Engineer: Which surface does this minibinder cover on FlgA, the flagella basal body P-ring formation protein from Lelliottia?

The target sequence is: MIYRVLSLSVPRYGKLFFRFTLTASLLSFAAASFAAPPTPASARKQVHSRVQQAASDAIRQEAQRSRWEDYQAKLNLFIPSEISQYAPCGVPLTVSMPNGERLDLRRLRFDVRCESANGWEVAVTVKPDIYLSVLMAKNTLERGHVLGASDITLKKFNISNLRSGYVTHPDDVVGLTLKRRVRELQPISMSQLDSPVMVERGQRVLMIADQDGVEARTMGIASKKGRKGEMIKVKNESSEREVTAIVSDMGVVRTSLSAKN

The 77-residue starting binder is: MSLKEKLSEALKEAAREEFQKVAEREYKKVNWKVEPEDDNTLIARSEDGKGEYKLRLKDPGGKFDLKSLVKKFIENF

A model of the two together, with the target as the first chain:
């Protein structure tokens, strides 16, 4: 007898409770027919779900830092076959990245731990395919060419395997001169362009930090000259801290307040 | 004034108060004065004249953890 209620009901209610018991038993059988017993999640499925979430979160954080507007990410997870030898973890999995500072968008690595008494650990690799609109040359452009708006177009491109970099905003490149040949329908990068000097050594510059919908501005002193897109160290006049920032405009540098500690 | 605008003003005042607390703690010898500059901007000036921060709220109707943000700006920026 599955239920004590069925036991008690049969002696106490006679024929009426027996009919309700039979109806409840039919519904219980129908419910048992519709609801399979819970199957423990496999260790592989646990790892897959947890890593997919962690990788998606990491990419979303990178999208905020890099100011991607519209991106599409497909995640290719590579879980070692040894996971088939492990029992499902009875506690939430612990996931960490071995190099927790800078993402390598070609290849994300996660250490996954089951921290129970008979726990296990696996290393998972994720190779994302990240598509966003980037600037490309409409036609092959030669060294010395000054970029105009008519020379460039926006196209969805998989940036995950790019080594040379990319640019997403025309205003960052229009008017600049090519340092070398750019092939038709290849992404344009700042390294191919002769960027103007926008910050001189010792110059007082506007420092801008963006975090979570708030922009902070203060003044600093540039440690060296910098061209647009270059990373330089800037001493904040208010805190006297030296921070690394990217030269963004004439006398302006930008940084992200990613946690250093 | 809309409800979002009233919430934005309340969040701006909370940001001002939190900035003063964190700045006084982190810059131990210097008092800070924090005032709204416009609908979306707070300005913090140290009373010794050496420090100035402008905090711009990109979405004044949005929710953010002002204490955590102010701490991050002062400790790292």
């Amino acid at each position: 007898m599955i239920y004590r209620v069925l036991s008690l009901s049969v002696p106490r209610y006679g024929k009426l409770f027996f009919r309700f018991t039979l109806t409840a038993s039919l519904l219980s059988f129908a419910a048992a027919s519709f609801a399979a017993p819970p199957t423990p999640a496999s260790a592989r499925k646990q790892v897959h779900s947890r890593v997919q979430q962690a990788a998606s979160d990491a990419i979303r954080q990178e999208a905020q830092r890099s100011r991607w507007e519209d991106y599409q990410a497909k995640l290719n997870l590579f879980i070692p076959s040894e996971i088939s030898q492990y029992a499902p973890c009875g506690v939430p999995l612990t996931v960490s990245m071995p190099n927790g500072e800078r993402l390598d968008l070609r290849r994300l690595r996660f250490d996954v731990r089951c921290e129970s008494a008979n726990g296990w650990e696996v290393a998972v690799t994720v190779k994302p395919d990240i598509y966003l609109s980037v600037l490309m040359a409409k036609n092959t452009l030669e060294r010395g060419h000054v970029l105009g708006a008519s020379d460039i177009t926006l196209k969805k491109f998989n940036i995950s395997n790019l080594r040379s970099g990319y640019v997403t905003h025309p205003d960052d490149v229009v008017g600049l001169t090519l340092k070398r040949r750019v092939r038709e329908l290849q992404p344009i990068s700042m390294s191919q362009l002769d960027s103007p000097v926008m910050v001189e050594r010792g110059q007082r510059v506007l420092m801008i930090a963006d975090q979570d919908g708030v922009e902070a501005r203060t003044m600093g002193i540039a440690s060296k000259k910098g061209r647009k897109g270059e990373m330089i160290k800037v001493k904040n006049e208010s805190s006297e801290r030296e921070v690394t920032a990217i030269v963004s405009d004439m006398g302006v540098v930008r940084t992200s307040l990613s946690a250093k500690n | 004034m809309s409800l979002k605008e009233k919430l934005s003003e309340a969040l701006k005042e909370a940001a001002r108060e939190e900035f003063q607390k964190v700045a006084e703690r982190e810059y131990k010898k210097v008092n800070w004065k924090v005032e709204p500059e416009d609908d979306n901007t707070l300005i913090a000036r140290s009373e010794d004249g050496k420090g100035e921060y402008k905090l711009r709220l990109k979405d004044p109707g949005g929710k953010f953890d002002l204490k955590s943000l102010v701490k991050k700006f002062i400790e790292n920026f």

Analyst: It covers a strand hairpin and neighbouring loops near the target's C-terminus. The binder's third strand pairs with the target's edge from Gly213 to Arg217, while its second helix and tail lie against target residues including Ala209, Val214, Ala216 and Leu257. All structures and binding changes here are computed predictions, not lab measurements.

Engineer: I only have budget for variants that improve binding. Does Ile74Tyr qualify?

Analyst: It doesn't; predicted binding is flat. This position in the binder's second helix hydrogen-bonds to target Arg241 through its backbone, which tyrosine also does, although the pose shifts. The starting design remains the baseline.

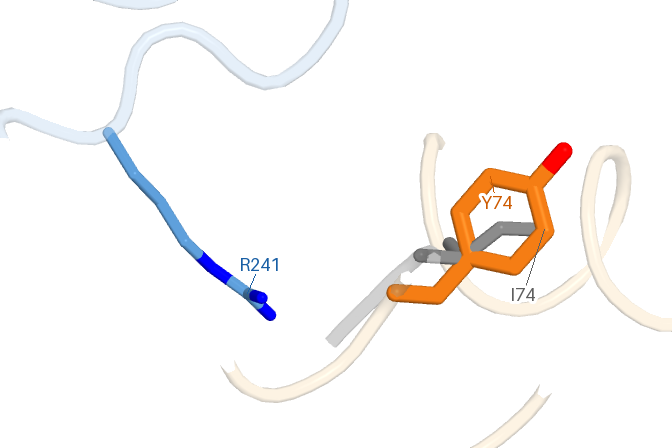
Binder mutation Ile74Tyr beside target Arg241, with the old side chain gray, the new one orange and the target blue. Throughout, dashed lines are the polar contacts of just the one model drawn; the description keeps to bonds found in a majority of the models.

Engineer: Verdict on Phe64Tyr?

Analyst: Beneficial, in the prediction. The phenylalanine in this binder loop only grazes target Asp212 and Val214, whereas tyrosine settles against Gly213 and Val214. Its hydroxyl may suit the partly exposed hairpin turn, though no hydrogen bond to the target appears. Tyr64 joins the baseline.

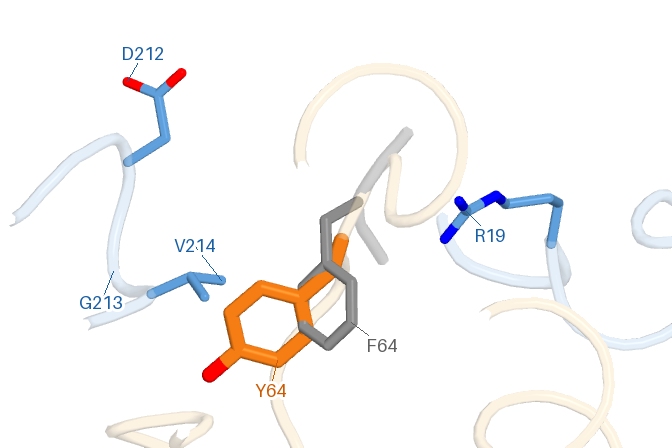
Phe64Tyr with target Arg19, Asp212, Gly213 and Val214.

Engineer: Is binding gained or reduced with Phe73Trp?

Analyst: Reduced, as modelled. From the second helix, binder Phe73 nestles among target Ala209, Gln211, Val214, Ala216 and Leu257. Tryptophan keeps only Ala216 and Leu257. The pose shifts, and binder Leu69 leaves target Asp212 while binder Asn76 meets target Ser258. The larger ring probably fits poorly, so Phe73 stays.

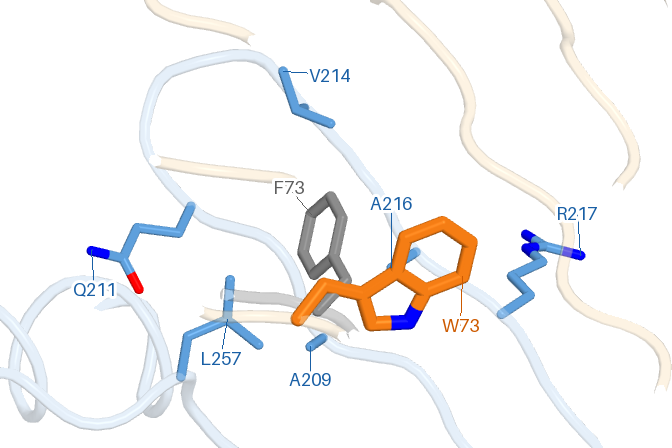
Phe73Trp among target Ala209, Gln211, Val214, Ala216 and Leu257.

Engineer: Does Lys33Met earn a place in my budget?

Analyst: It doesn't; computed binding is about level. The pose moves, but neither side chain on the binder's first strand makes lasting contact with the target.

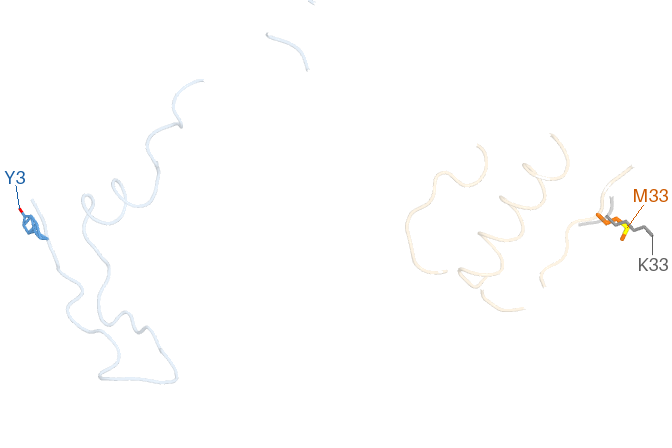
Lys33Met with target Tyr3.

Engineer: Verdict on Leu55Arg?

Analyst: Strongly detrimental to predicted binding. Leu55, in the binder's pairing strand, rests on target Ala216. The arginine variant cannot be placed reliably, so its contacts are unknown. A plausible reason is that a long, charged side chain cannot be buried where leucine meets a nonpolar surface. Leu55 stays.

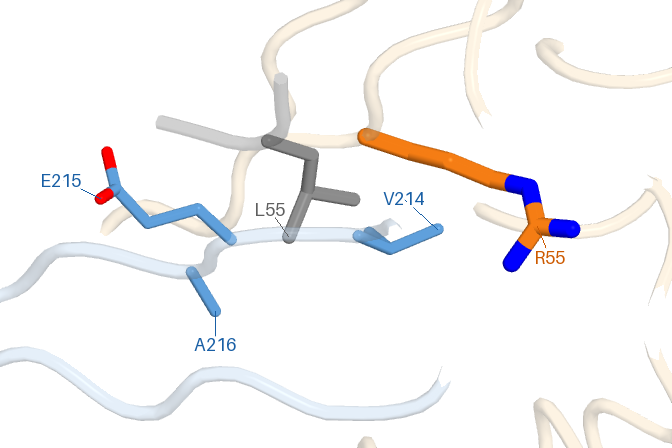
Leu55Arg laid onto the earlier design's pose, with target Val214, Glu215 and Ala216.

Engineer: Is binding gained or reduced with Lys33Arg?

Analyst: Neither; it's essentially unchanged in the prediction. The pose shifts again, but arginine, like lysine and methionine, finds no stable partner on the target. Keeping or removing the charge here seems to matter little.

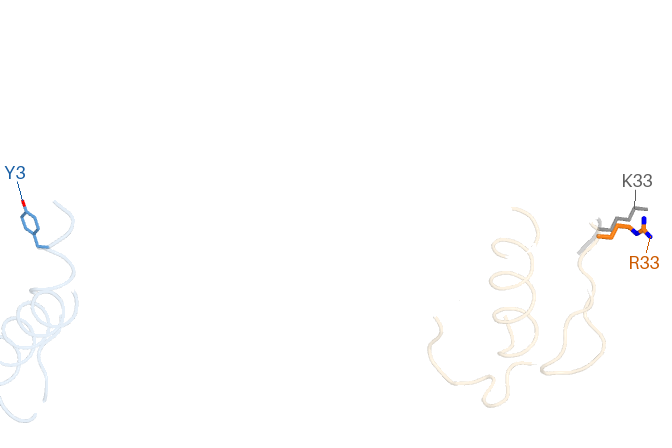
Lys33Arg with target Tyr3.

Engineer: Does Glu9Asp qualify for the budget?

Analyst: It doesn't; expected binding is flat. The mutation shortens an acidic side chain on the binder's first helix. Despite some movement of the pose, neither version engages the target.

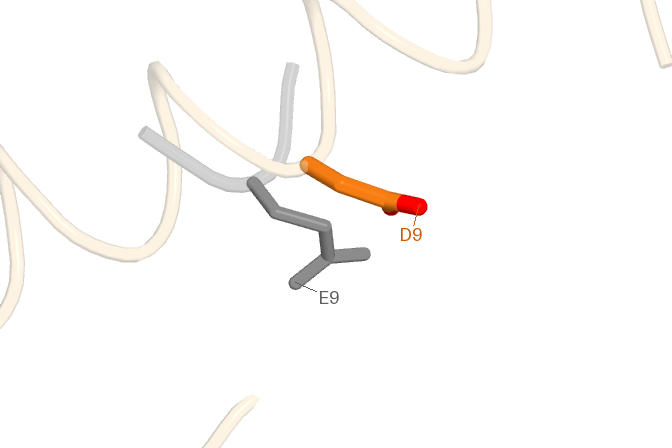
Glu9Asp, with no target residue near enough to draw.

Engineer: Verdict on Phe77Tyr?

Analyst: Detrimental, as computed. The binder's terminal Phe77 sits among target Met207, Ile208, Ala209, Ala216, Thr218, Thr255 and Leu257. Tyrosine adds hydrogen bonds to the backbone of Met207 and Ile208, but the pose shifts and packing against Ile208 and Leu257 is lost. A hydroxyl must shed water to enter a largely nonpolar pocket, and the new bonds may not repay that cost. Phe77 stays.

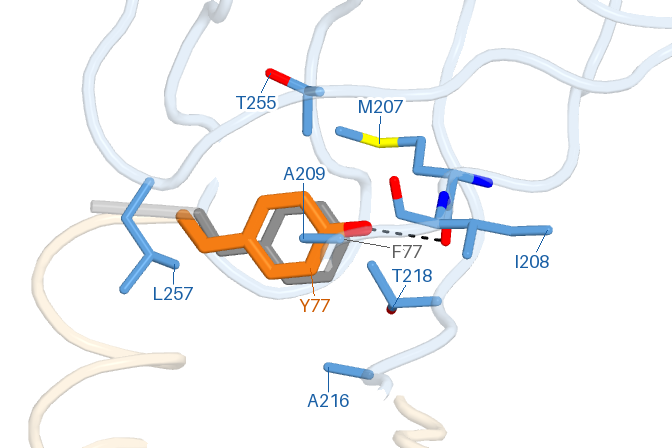
Phe77Tyr among target Met207, Ile208, Ala209, Ala216, Thr218, Thr255 and Leu257.

Engineer: Is binding gained or reduced with Tyr64Leu?

Analyst: Reduced, by the prediction. Tyrosine lies against target Gly213 and Val214, while leucine only brushes Asp212 and Val214 in a shifted pose. Phenylalanine also makes only glancing contact, so hydrophobicity alone seems insufficient. The baseline keeps Tyr64.

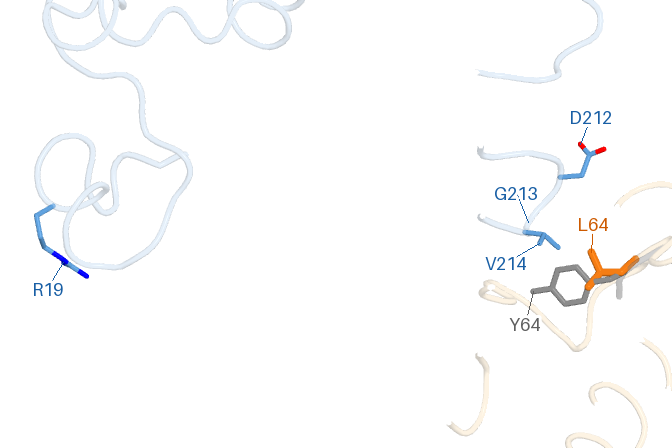
Tyr64Leu with target Arg19, Asp212, Gly213 and Val214.

Engineer: Is Lys54Arg worth my budget?

Analyst: It is; predicted binding goes up. Both residues pair backbone to backbone with target Arg217 from the binder's third strand, so the contacts don't explain the gain. Arg54 enters the baseline.

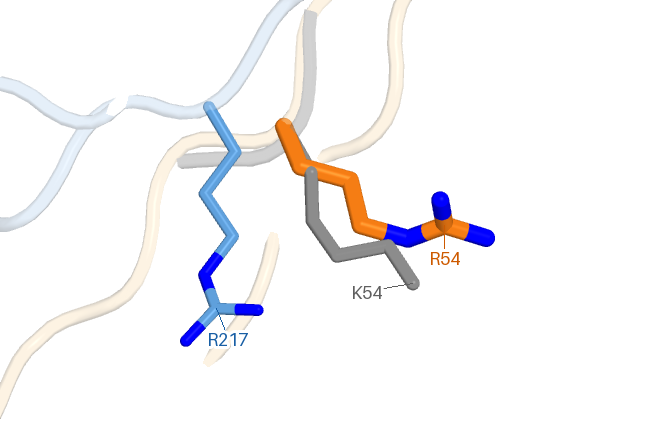
Lys54Arg with target Arg217.

Engineer: Verdict on Leu57Lys + Leu69Ile + Asn76Glu?

Analyst: Beneficial, as modelled. On the binder's third strand, Leu57 rests against target Val214, whereas lysine just skims Gly213. In the second helix, Ile69 keeps leucine's contacts with target Asp212 and Val214 but drops Gln211. Binder Asn76 hardly reaches the target, while glutamate forms a salt bridge with Lys260 and a backbone hydrogen bond to Arg241.

Other contacts rearrange too: binder Phe73 gains target Asp210, for instance, and binder Phe77 loses target Ile208 and Thr255. The new charge pair may help, but this step cannot separate the mutations. All three carry forward.

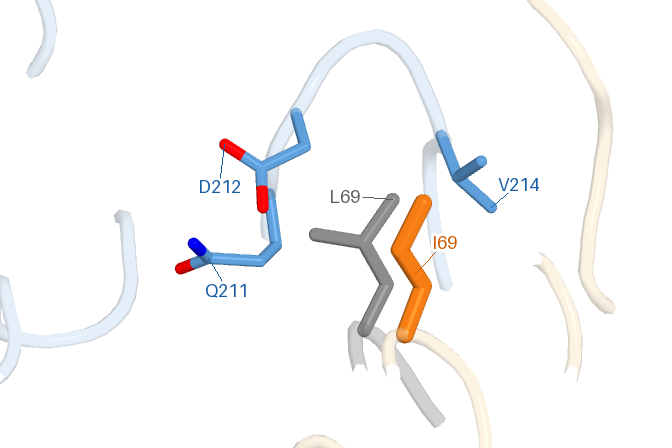
Leu69Ile with target Gln211, Asp212 and Val214.

Engineer: Is binding gained or reduced with Leu66Tyr?

Analyst: Reduced, in the computed complex. Leu66, in the binder's second helix, lightly touches target Val214, and tyrosine holds no consistent target contact. Contacts appear elsewhere, including a salt bridge from binder Glu26 to target Arg241, while binder Phe77 loses target Val243. These mixed changes offer no clear cause. Leu66 stays.

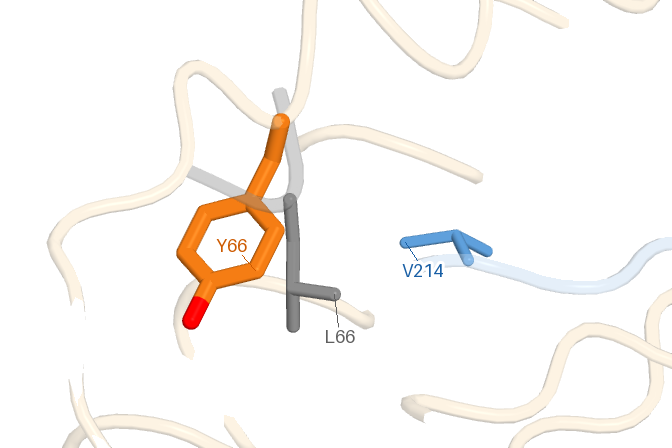
Leu66Tyr with target Val214.

Engineer: Does Arg56Tyr make the budget?

Analyst: It doesn't; modelled binding is flat. This third-strand position keeps its backbone pairing with target Glu215, and the ring now leans on target Arg217, while binder Phe77 loses target Val243. The changes may offset each other, and the baseline stands.

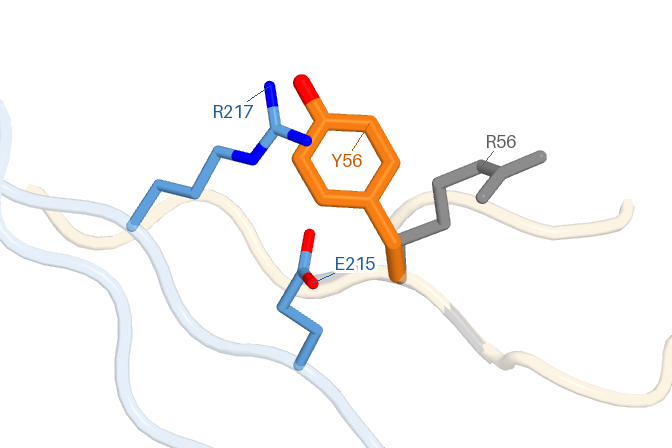
Arg56Tyr with target Glu215 and Arg217.

Engineer: Verdict on Arg54Ile?

Analyst: Detrimental, by prediction. Backbone pairing with target Arg217 survives, but the pose shifts and binder Phe77 parts from target Val243. Arginine outranks both lysine and isoleucine, so its guanidinium group may matter, though no target contact shows how. Arg54 stays.

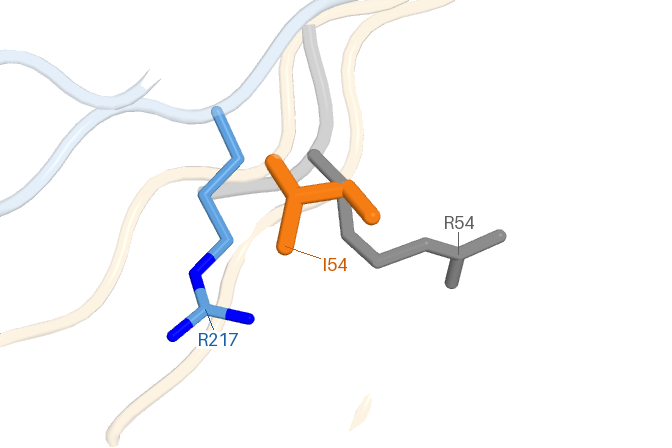
Arg54Ile with target Arg217.

Engineer: Is binding gained or reduced with Arg56Val?

Analyst: Gained, as predicted. Valine preserves the backbone pairing with target Glu215 and adds packing against Arg217. Binder Lys58 gains a salt bridge with target Glu215, and binder Phe19 reaches target Val214, although binder Phe73 and Phe77 lose target Asp210 and Val243, respectively.

Tyrosine also removes the positive charge and touches Arg217 without a benefit, so those changes alone seem insufficient. Valine's compact, beta-branched shape may steady the strand and leave room for Lys58. Val56 joins the baseline.

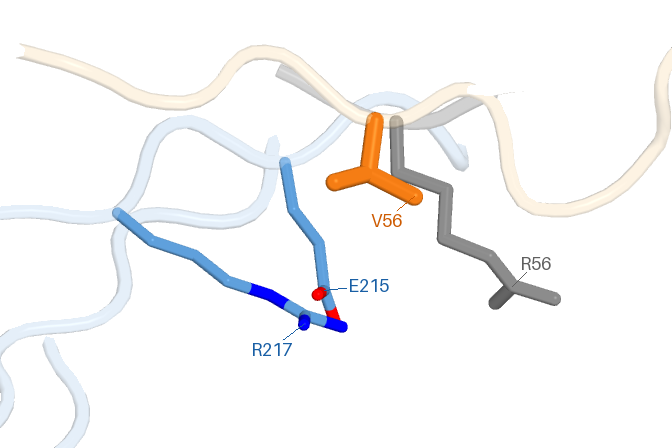
Arg56Val with target Glu215 and Arg217.

Engineer: On the same budget, does Ile74Leu qualify?

Analyst: It doesn't; computed binding goes down. The backbone hydrogen bond to target Arg241 persists, as it does with the neutral tyrosine mutation, so the contacts leave this loss unexplained. Ile74 stays.

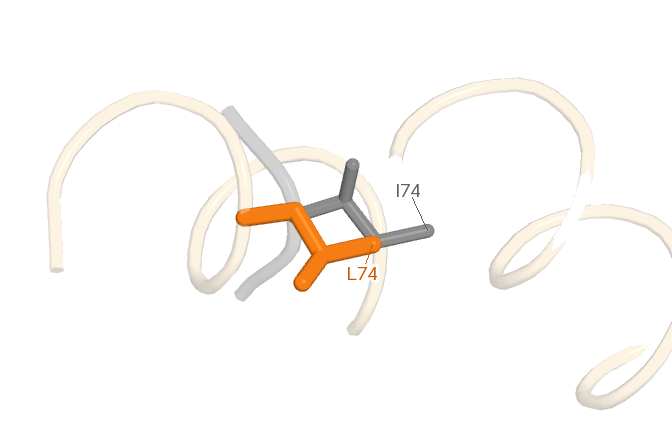
Ile74Leu, with no target residue close enough to show.

Engineer: Which design ranks best overall?

Analyst: The one carrying Lys54Arg + Arg56Val + Leu57Lys + Phe64Tyr + Leu69Ile + Asn76Glu. Its predicted binding is far better than the starting design's, and its interface is modelled with confidence.

Its sequence is: MSLKEKLSEALKEAAREEFQKVAEREYKKVNWKVEPEDDNTLIARSEDGKGEYRLVKKDPGGKYDLKSIVKKFIEEF

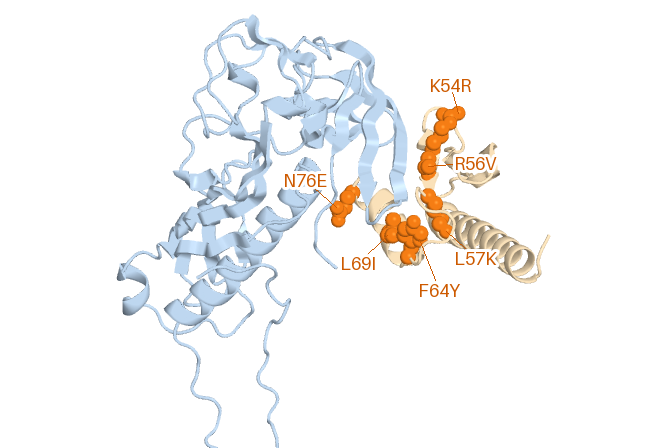
The whole final complex, with the target pale blue, the binder pale orange and side chains that differ from the start as orange spheres.

Engineer: So what does this target want from a binder?

Analyst: The predictions favor a paired strand with closely fitted nonpolar packing beside it. Binder positions 54, 56 and 58 make backbone hydrogen bonds to target Arg217, Glu215 and Gly213. Among the residues tried, arginine does best at 54 and valine at 56, while Lys58 pairs with the target's acidic Asp210 and Glu215. For packing, they favor leucine at 55 over target Ala216, tyrosine at 64 against the hairpin turn, and phenylalanine at both 73 and 77, around target Ala209 and Ala216.

Binder Lys57, Ile69 and Glu76 are supported only as a set. In the final model, Glu76 meets target Leu257 and Ser258 instead of Lys260, so that salt bridge seems dispensable.

The predictions argue most strongly against arginine at 55. They also disfavor a larger ring at 73, a hydroxyl on the ring at 77, isoleucine at 54, tyrosine at 66 and leucine at 64 or 74. The mutations at binder positions 9 and 33, which lack stable target contacts, make little predicted difference.